# Designing a helical minibinder for a DUF3303 protein

How can a helical binder cover nonpolar side chains and also satisfy the polar backbone of a β-strand? A helix uses most of its own backbone hydrogen bonds internally, so both jobs fall to its side chains. The DUF3303 domain-containing protein from a Thorarchaeota archaeon poses this problem at a site where a strand runs beside a helix bearing aromatic residues.

Target sequence: MTYGFVVYYRFKLLTPEEAKKAREFWAKFRSESWPKDLEIVGDYKHAWGTEWNGWLLVEAENPATFFEFWPLFRDKTRWYIDNTRTVIGLKNKPDEWMH

Starting 78-residue minibinder: DEKLEKILDKLNDVYQKLEDEAFKKPAKDSEALKKIGEDAKKAKDEAKGVSPILAAVLKLLLKIVEKILKEEEEEANQ

The two are predicted to dock like this:
């Protein structure tokens, strides 16, 4: 059974230089520090319609991995991420979509 | 399964409230945190017969709430 996490994120107000550093940090953090048991399946930027700047789609077989990792994620990204909100769900198979 | 989905609904509710109180607000609301803890404990007990994994997650969230409440009480008594 696969659990899905929709992680909405809101950036702090950043200068162009800070935004560049945040993008570089994220690329390195994702490649070096992100747990293998948490799969990032998508990252979506959305500039309007909500207070959030975007969202990550994360999947895991064991949801505890997400909650054990999350304090590290927040600690390392707090300098440029203002807020997050997480919605947790169950992944449907394609033939079960919308059921 | 219907029982699993209900436990996950409760987990979502508990965690979103905890995100608001523990990670976003500069000042903690002890009554809100107590309610979150009560909800987490009830959901954990319900989850034991349904999903050991979700019960373990809810137990972890309950420990976080209890730690925050203990720290807030100690500060208030000083």
């Amino acid at each position: 059974m696969t659990y899905g996490f929709v992680v909405y994120y809101r950036f702090k107000l950043l200068t162009p230089e800070e935004a560049k550093k945040a993008r570089e940090f994220w690329a390195k953090f994702r490649s070096e520090s992100w747990p293998k048991d948490l799969e990032i399946v998508g990252d979506y930027k959305h500039a309007w319609g909500t207070e959030w700047n975007g969202w990550l789609l994360v999947e895991a077989e064991n949801p505890a991995t997400f909650f054990e990792f999350w304090p590290l994620f927040r600690d390392k990204t707090r300098w440029y991420i203002d807020n997050t909100r997480t919605v947790i769900g169950l992944k449907n198979k394609p033939d079960e979509w919308m059921h | 399964d219907e029982k699993l989905e209900k436990i996950l609904d409760k987990l979502n509710d508990v965690y979103q409230k905890l995100e608001d109180e523990a990670f976003k607000k500069p000042a903690k609301d002890s009554e809100a945190l107590k309610k979150i803890g009560e909800d987490a404990k009830k959901a954990k007990d319900e989850a034991k017969g349904v999903s050991p994994i979700l019960a373990a997650v809810l137990k972890l969230l309950l420990k976080i709430v209890e730690k925050i409440l203990k720290e807030e009480e100690e500060e208030a008594n000083q």

The binder's first helix follows the target strand from Asn83 to Leu90, while its third helix meets the target helix around Pro63 and Phe67. Every effect described here comes from comparing predicted interfaces, so structures and outcomes alike are computed, not measured. Each mutant is made from, and compared with, the best design so far, called the reference.

## 1. Q16T/K24Y/L60I

Q: What happens with Q16T/K24Y in the first helix and L60I in the third?

A: The modelled interface improves, and this mutant becomes the reference. Tyr24 adds target Arg74 and Asp82 to the lysine's partners, Asn83 and Thr84. Ile60 adds target Ala64, while Thr16 keeps target Arg85 but loses a hydrogen bond to the Thr86 backbone. No substitution can be credited alone.

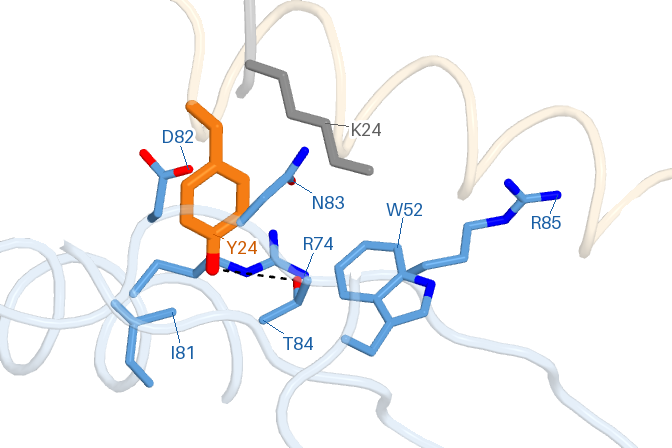
K24Y near target Arg74, Asp82 and Thr84, with the old side chain gray, the new one orange and target residues blue. Dashes in these pictures mark polar contacts in a single prediction; a bond that most other predictions lack is treated as absent in the text.

## 2. L4A/L11E/V57T

Q: How does L4A/L11E/V57T, which alters nonpolar residues in both contacting helices, fare?

A: It ranks far worse, with no reliable binding pose. In the reference, Leu4 touches target Met1 and Leu90, and Leu11 and Val57 both meet target Phe67. Placing polar groups against that ring is plausibly costly, though the effects cannot be separated.

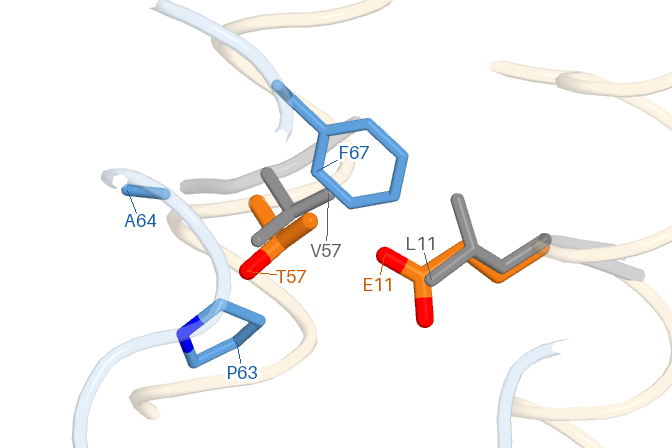
V57T and L11E beside target Pro63, Ala64 and Phe67.

## 3. N12I/Y24Q/V57M

Q: What does N12I/Y24Q/V57M do?

A: It gives a much poorer predicted binder whose placement is uncertain. Isoleucine cannot reproduce Asn12's hydrogen bond to the target Ile88 backbone, Gln24 lacks the tyrosine ring, and Met57 needs more room than valine. Any of these could contribute.

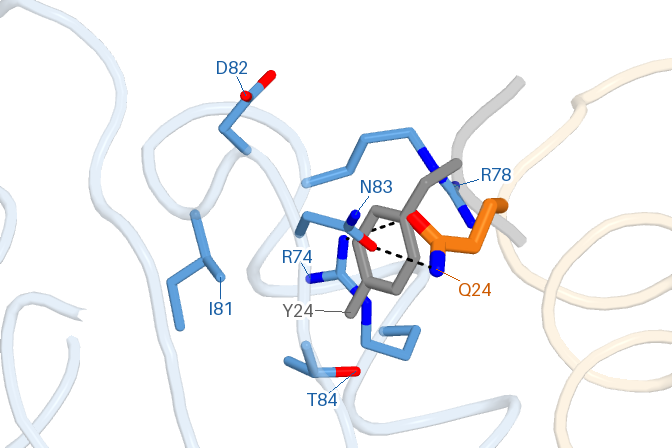
Y24Q near target Arg74, Asp82, Asn83 and Thr84.

## 4. N12S

Q: How does N12S, an exchange of amide for hydroxyl, affect the complex?

A: It is predicted to destabilize the complex greatly, and no dependable pose emerges. Serine can form hydrogen bonds, but may be too short to reach the target Ile88 backbone as asparagine does.

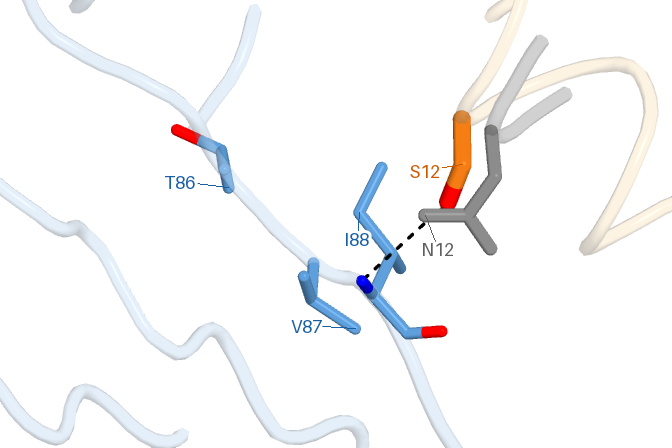
N12S opposite target Thr86, Val87 and Ile88.

## 5. N12Q

Q: And N12Q, which carries the amide one carbon farther out?

A: This mutant ranks better and becomes the reference. Gln12 hydrogen-bonds to the backbone of target Thr86 as well as Ile88. An amide both donates and accepts, so the extra reach probably lets it pair with the strand much as a neighbouring strand would. Binder Asp20 also gains a salt bridge to target Arg85.

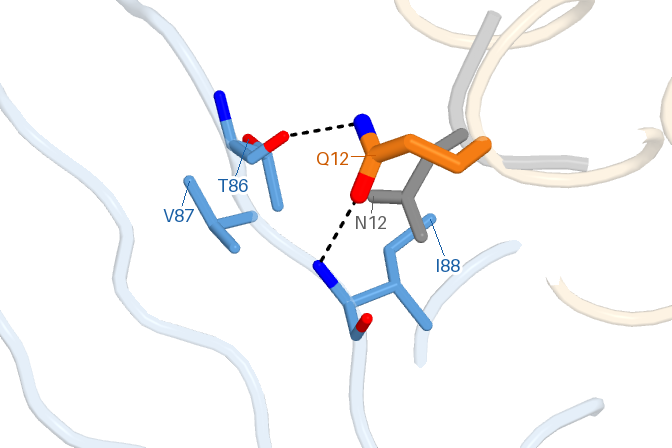
N12Q opposite target Thr86, Val87 and Ile88.

## 6. E19R/Y24P/L61N

Q: What follows from E19R/Y24P/L61N?

A: The modelled interface deteriorates sharply, and the binder cannot be placed with confidence. The reference's Glu19 hydrogen-bonds to target Thr84 and Thr86 and pairs with Arg85, which an arginine could repel. Pro24 may also distort the first helix, and Asn61 replaces a nonpolar partner of target Phe67.

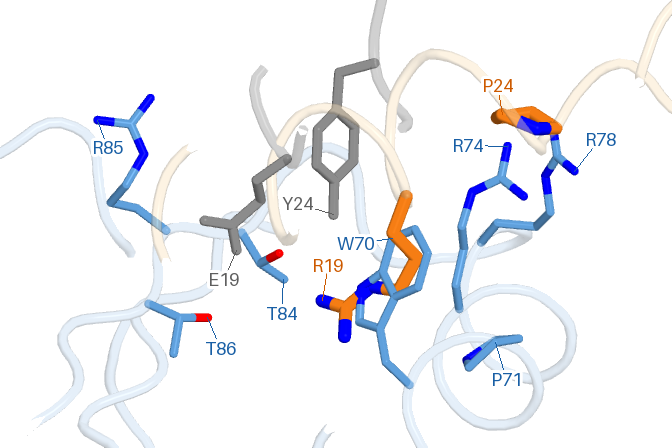
E19R and Y24P laid onto the earlier design's pose, near target Arg74, Thr84, Arg85 and Thr86.

## 7. Q12D/E19D/Y24F

Q: Where does Q12D/E19D/Y24F, all in the first helix, rank?

A: It ranks far worse. Asp12 and Asp19 form salt bridges with target Arg85 and Arg74 respectively, but the former hydrogen bonds from positions 12, 19 and 24 to the strand backbone disappear. The new charge pairs apparently do not compensate.

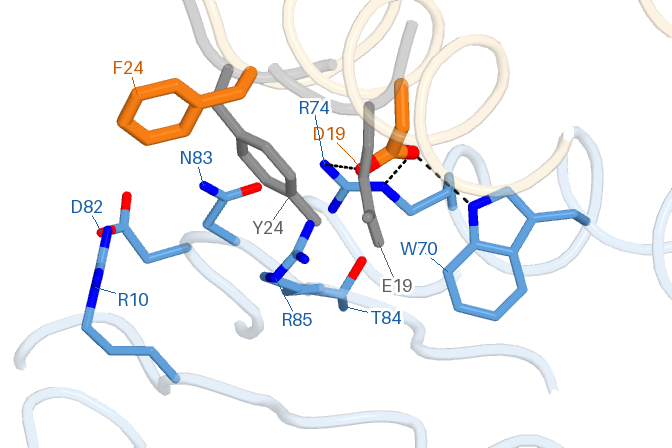
E19D and Y24F near target Trp70, Arg74, Asp82 and Asn83.

## 8. I64L

Q: What is the effect of I64L in the third helix?

A: The ranking is essentially unchanged, so the reference stays. Leu64 loses the isoleucine's contact with target Pro71, suggesting that this contact contributes little.

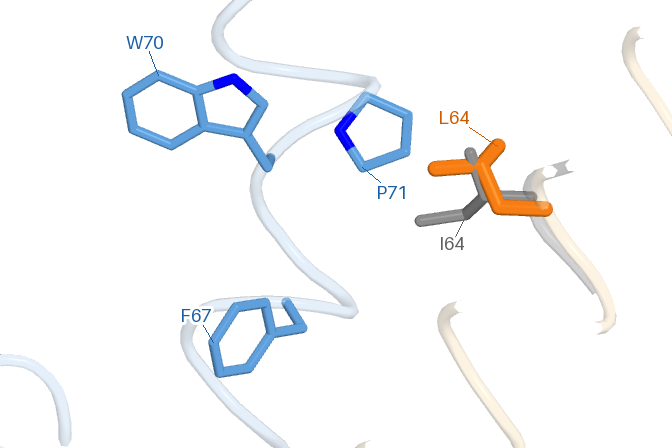
I64L near target Phe67, Trp70 and Pro71.

## 9. V57I

Q: V57I adds one carbon facing the target helix. What results?

A: The mutant is a far poorer predicted binder. Ile57 still touches target Pro63 and Phe67 but loses Ala64, and binder Leu4 loses target Met1. The space may be too tight for isoleucine, although these modest changes do not fully explain so large a drop.

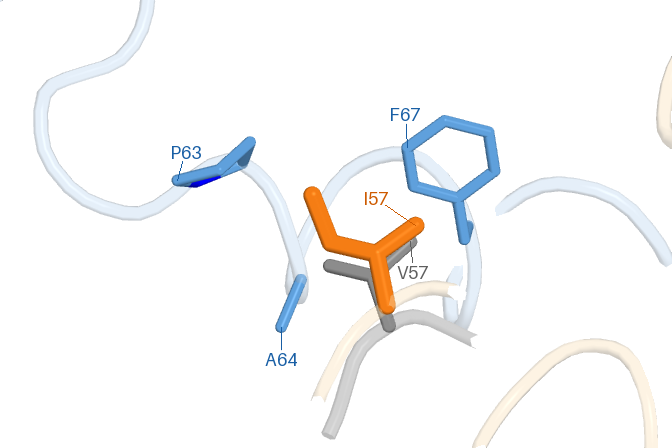
V57I beside target Pro63, Ala64 and Phe67.

## 10. Y24R

Q: Y24R trades a ring for a positive charge. How does the complex respond?

A: Its predicted stability is about the same, and Tyr24 is retained. Arg24 keeps only target Asn83, giving up Asp82 and the hydrogen bonds to Thr84. Those contacts may be dispensable, or offset by a new hydrogen bond between the binder's Phe23 backbone and target Arg78.

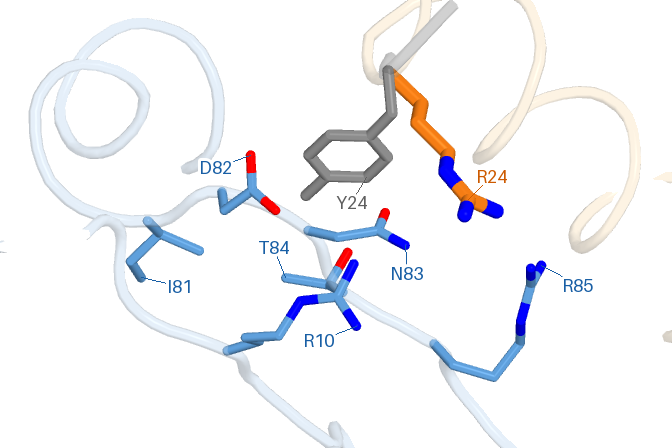
Y24R near target Asp82, Asn83 and Thr84.

## 11. L11W

Q: What happens when L11W brings a large ring into the first helix?

A: The design ranks far worse and has no trustworthy pose. Leu11 already rests against target Phe67, so there is probably too little room for tryptophan.

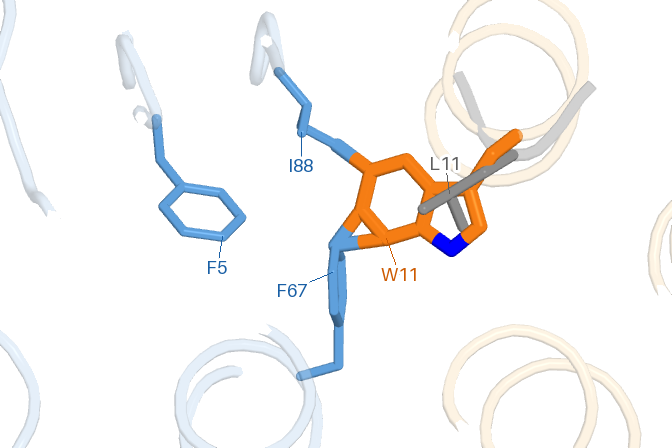
L11W near target Phe5, Phe67 and Ile88.

## 12. L4H/L8V/Y24R

Q: How does L4H/L8V/Y24R compare with the reference?

A: It is predicted to destabilize the complex strongly. The binder shifts, and His4 and Val8 lose the leucines' contacts with target Met1, Gly89 and Leu90, while Arg24 forms a salt bridge to target Asp82. Since Y24R alone is neutral, the leucine substitutions are the likelier cause.

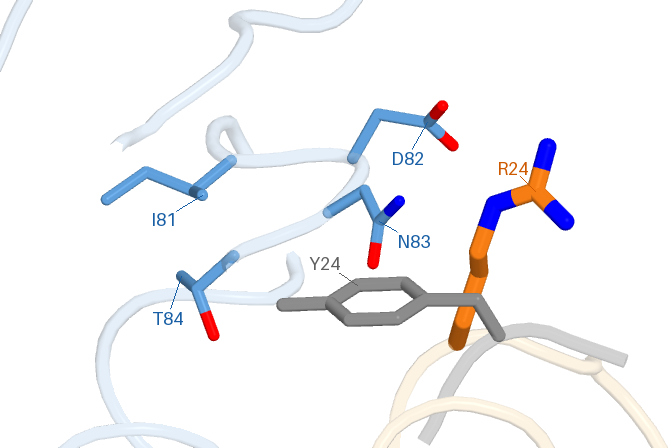
Y24R near target Ile81, Asp82, Asn83 and Thr84.

## 13. L4V

Q: What does L4V do on its own?

A: The modelled interface holds about level, and the reference is kept. Val4 loses target Met1 and only grazes Leu90, so close packing at this end of the helix seems optional.

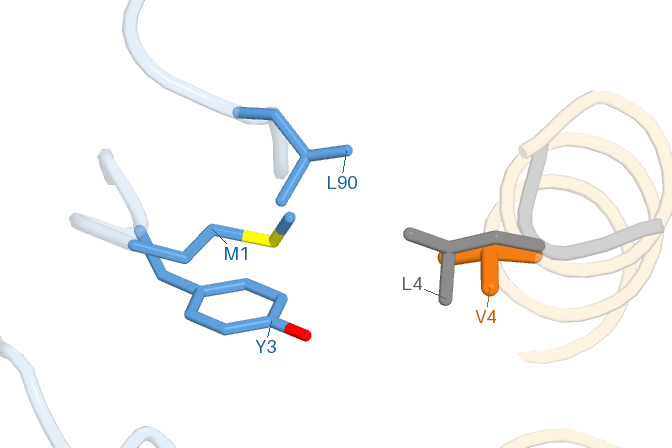
L4V near target Met1, Tyr3 and Leu90.

## 14. L8A

Q: What about L8A, one helical turn along?

A: A much poorer predicted binder results, with no convincing pose. Leu8 lies against target Gly89 and Leu90. Because glycine has no side chain to meet it halfway, alanine probably leaves a gap.

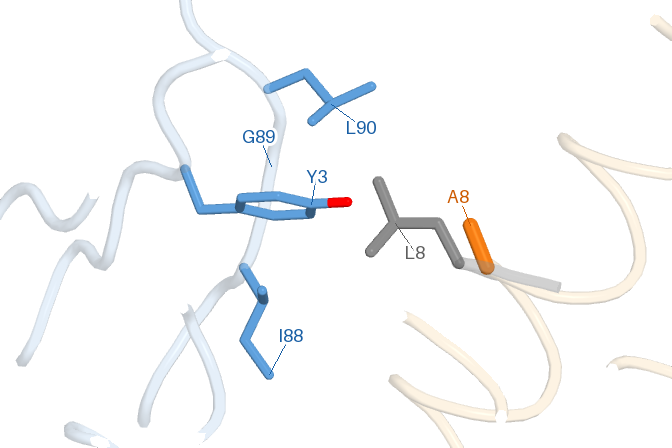
L8A near target Ile88, Gly89 and Leu90.

## 15. Y15W

Q: What happens when Y15W enlarges the ring midway along the first helix?

A: It is predicted to stabilize the complex greatly, and the mutant becomes the reference. Trp15 keeps target Phe67 and Ile88 and exchanges Thr86 for Trp70. Binder Glu19 also gains target Trp70, and binder Phe23 gains target Pro71. The broader indole plausibly fills the space between the target's helix and strand better, outweighing the loss of binder Asp20's salt bridge.

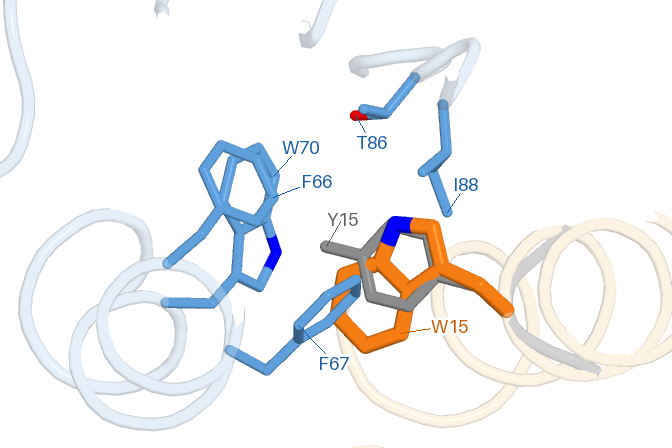
Y15W among target Phe67, Trp70, Thr86 and Ile88.

## 16. L54V

Q: How does L54V in the third helix fare?

A: It ranks about the same and is not carried forward. Val54 scarcely reaches the leucine's partner, target Tyr3, but binder Ile53 picks up that contact and may compensate.

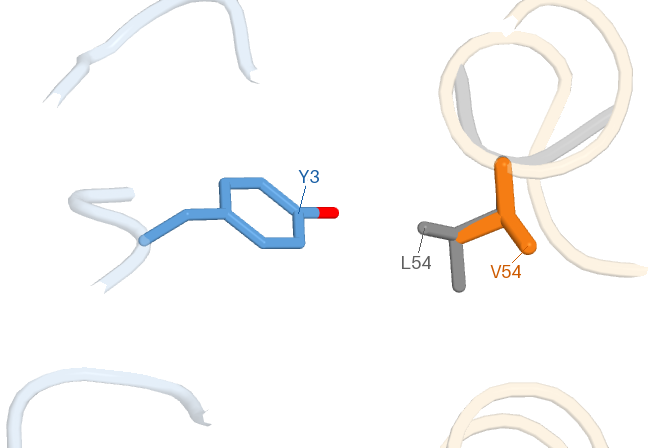
L54V beside target Tyr3.

## 17. Q12G

Q: What does Q12G do with Trp15 in place?

A: The modelled interface deteriorates severely. Gly12 makes no lasting contact, the binder shifts, and its Leu4 and Leu8 leave target Leu90. This suggests that glutamine's hydrogen bonds keep the helix aligned with the strand, though glycine may also loosen the helix itself.

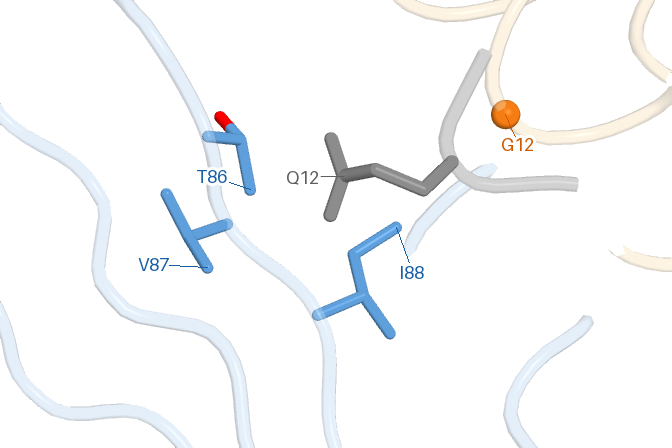
Q12G opposite target Thr86, Val87 and Ile88.

## 18. Q12I

Q: And Q12I, which puts a nonpolar side chain there?

A: This mutant also ranks far worse. The hydrogen bonds to target Thr86 and Ile88 vanish, and the binder again moves away from target Met1 and Leu90. Bulk apparently cannot replace the amide.

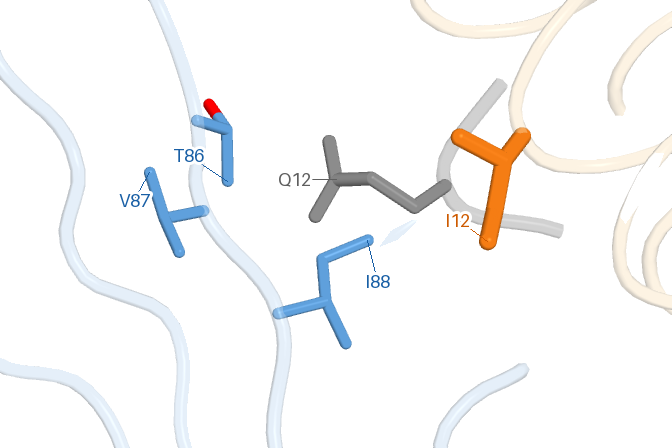
Q12I opposite target Thr86, Val87 and Ile88.

## What this target wants

The best design is mutant 15, which carries N12Q/Y15W/Q16T/K24Y/L60I. It ranks far better than the start, and its interface is predicted with confidence.

Final sequence: DEKLEKILDKLQDVWTKLEDEAFYKPAKDSEALKKIGEDAKKAKDEAKGVSPILAAVLKILLKIVEKILKEEEEEANQ

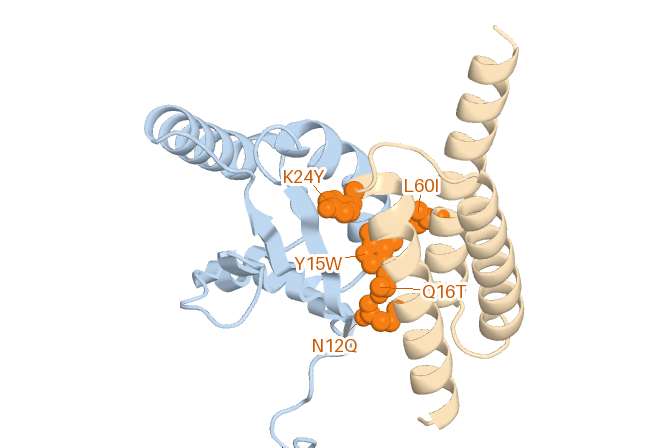
The final complex, with the target pale blue, the binder pale orange and side chains that differ from the start as orange spheres.

The predictions favor a binder that hydrogen-bonds to the strand backbone while covering the aromatic surface beside it. The clearest preferences are glutamine at position 12, facing target Thr86 and Ile88, and tryptophan at 15, against target Phe67, Trp70 and Ile88. Around them, the predictions favor closely sized aliphatic residues: leucine at 8 and 11, and valine at 57. Binder Glu19 also bonds to the strand, but its value, like that of Thr16, Ile60 and Leu61, is never tested alone. Positions 4, 24, 54 and 64 each tolerate the single substitution tried.

The changes to avoid, by these predictions, are removing the amide at 12, trimming 8 to alanine and enlarging 11 or 57. More tentatively, the combined mutants argue against placing polar groups on target Phe67 or trading backbone hydrogen bonds for salt bridges.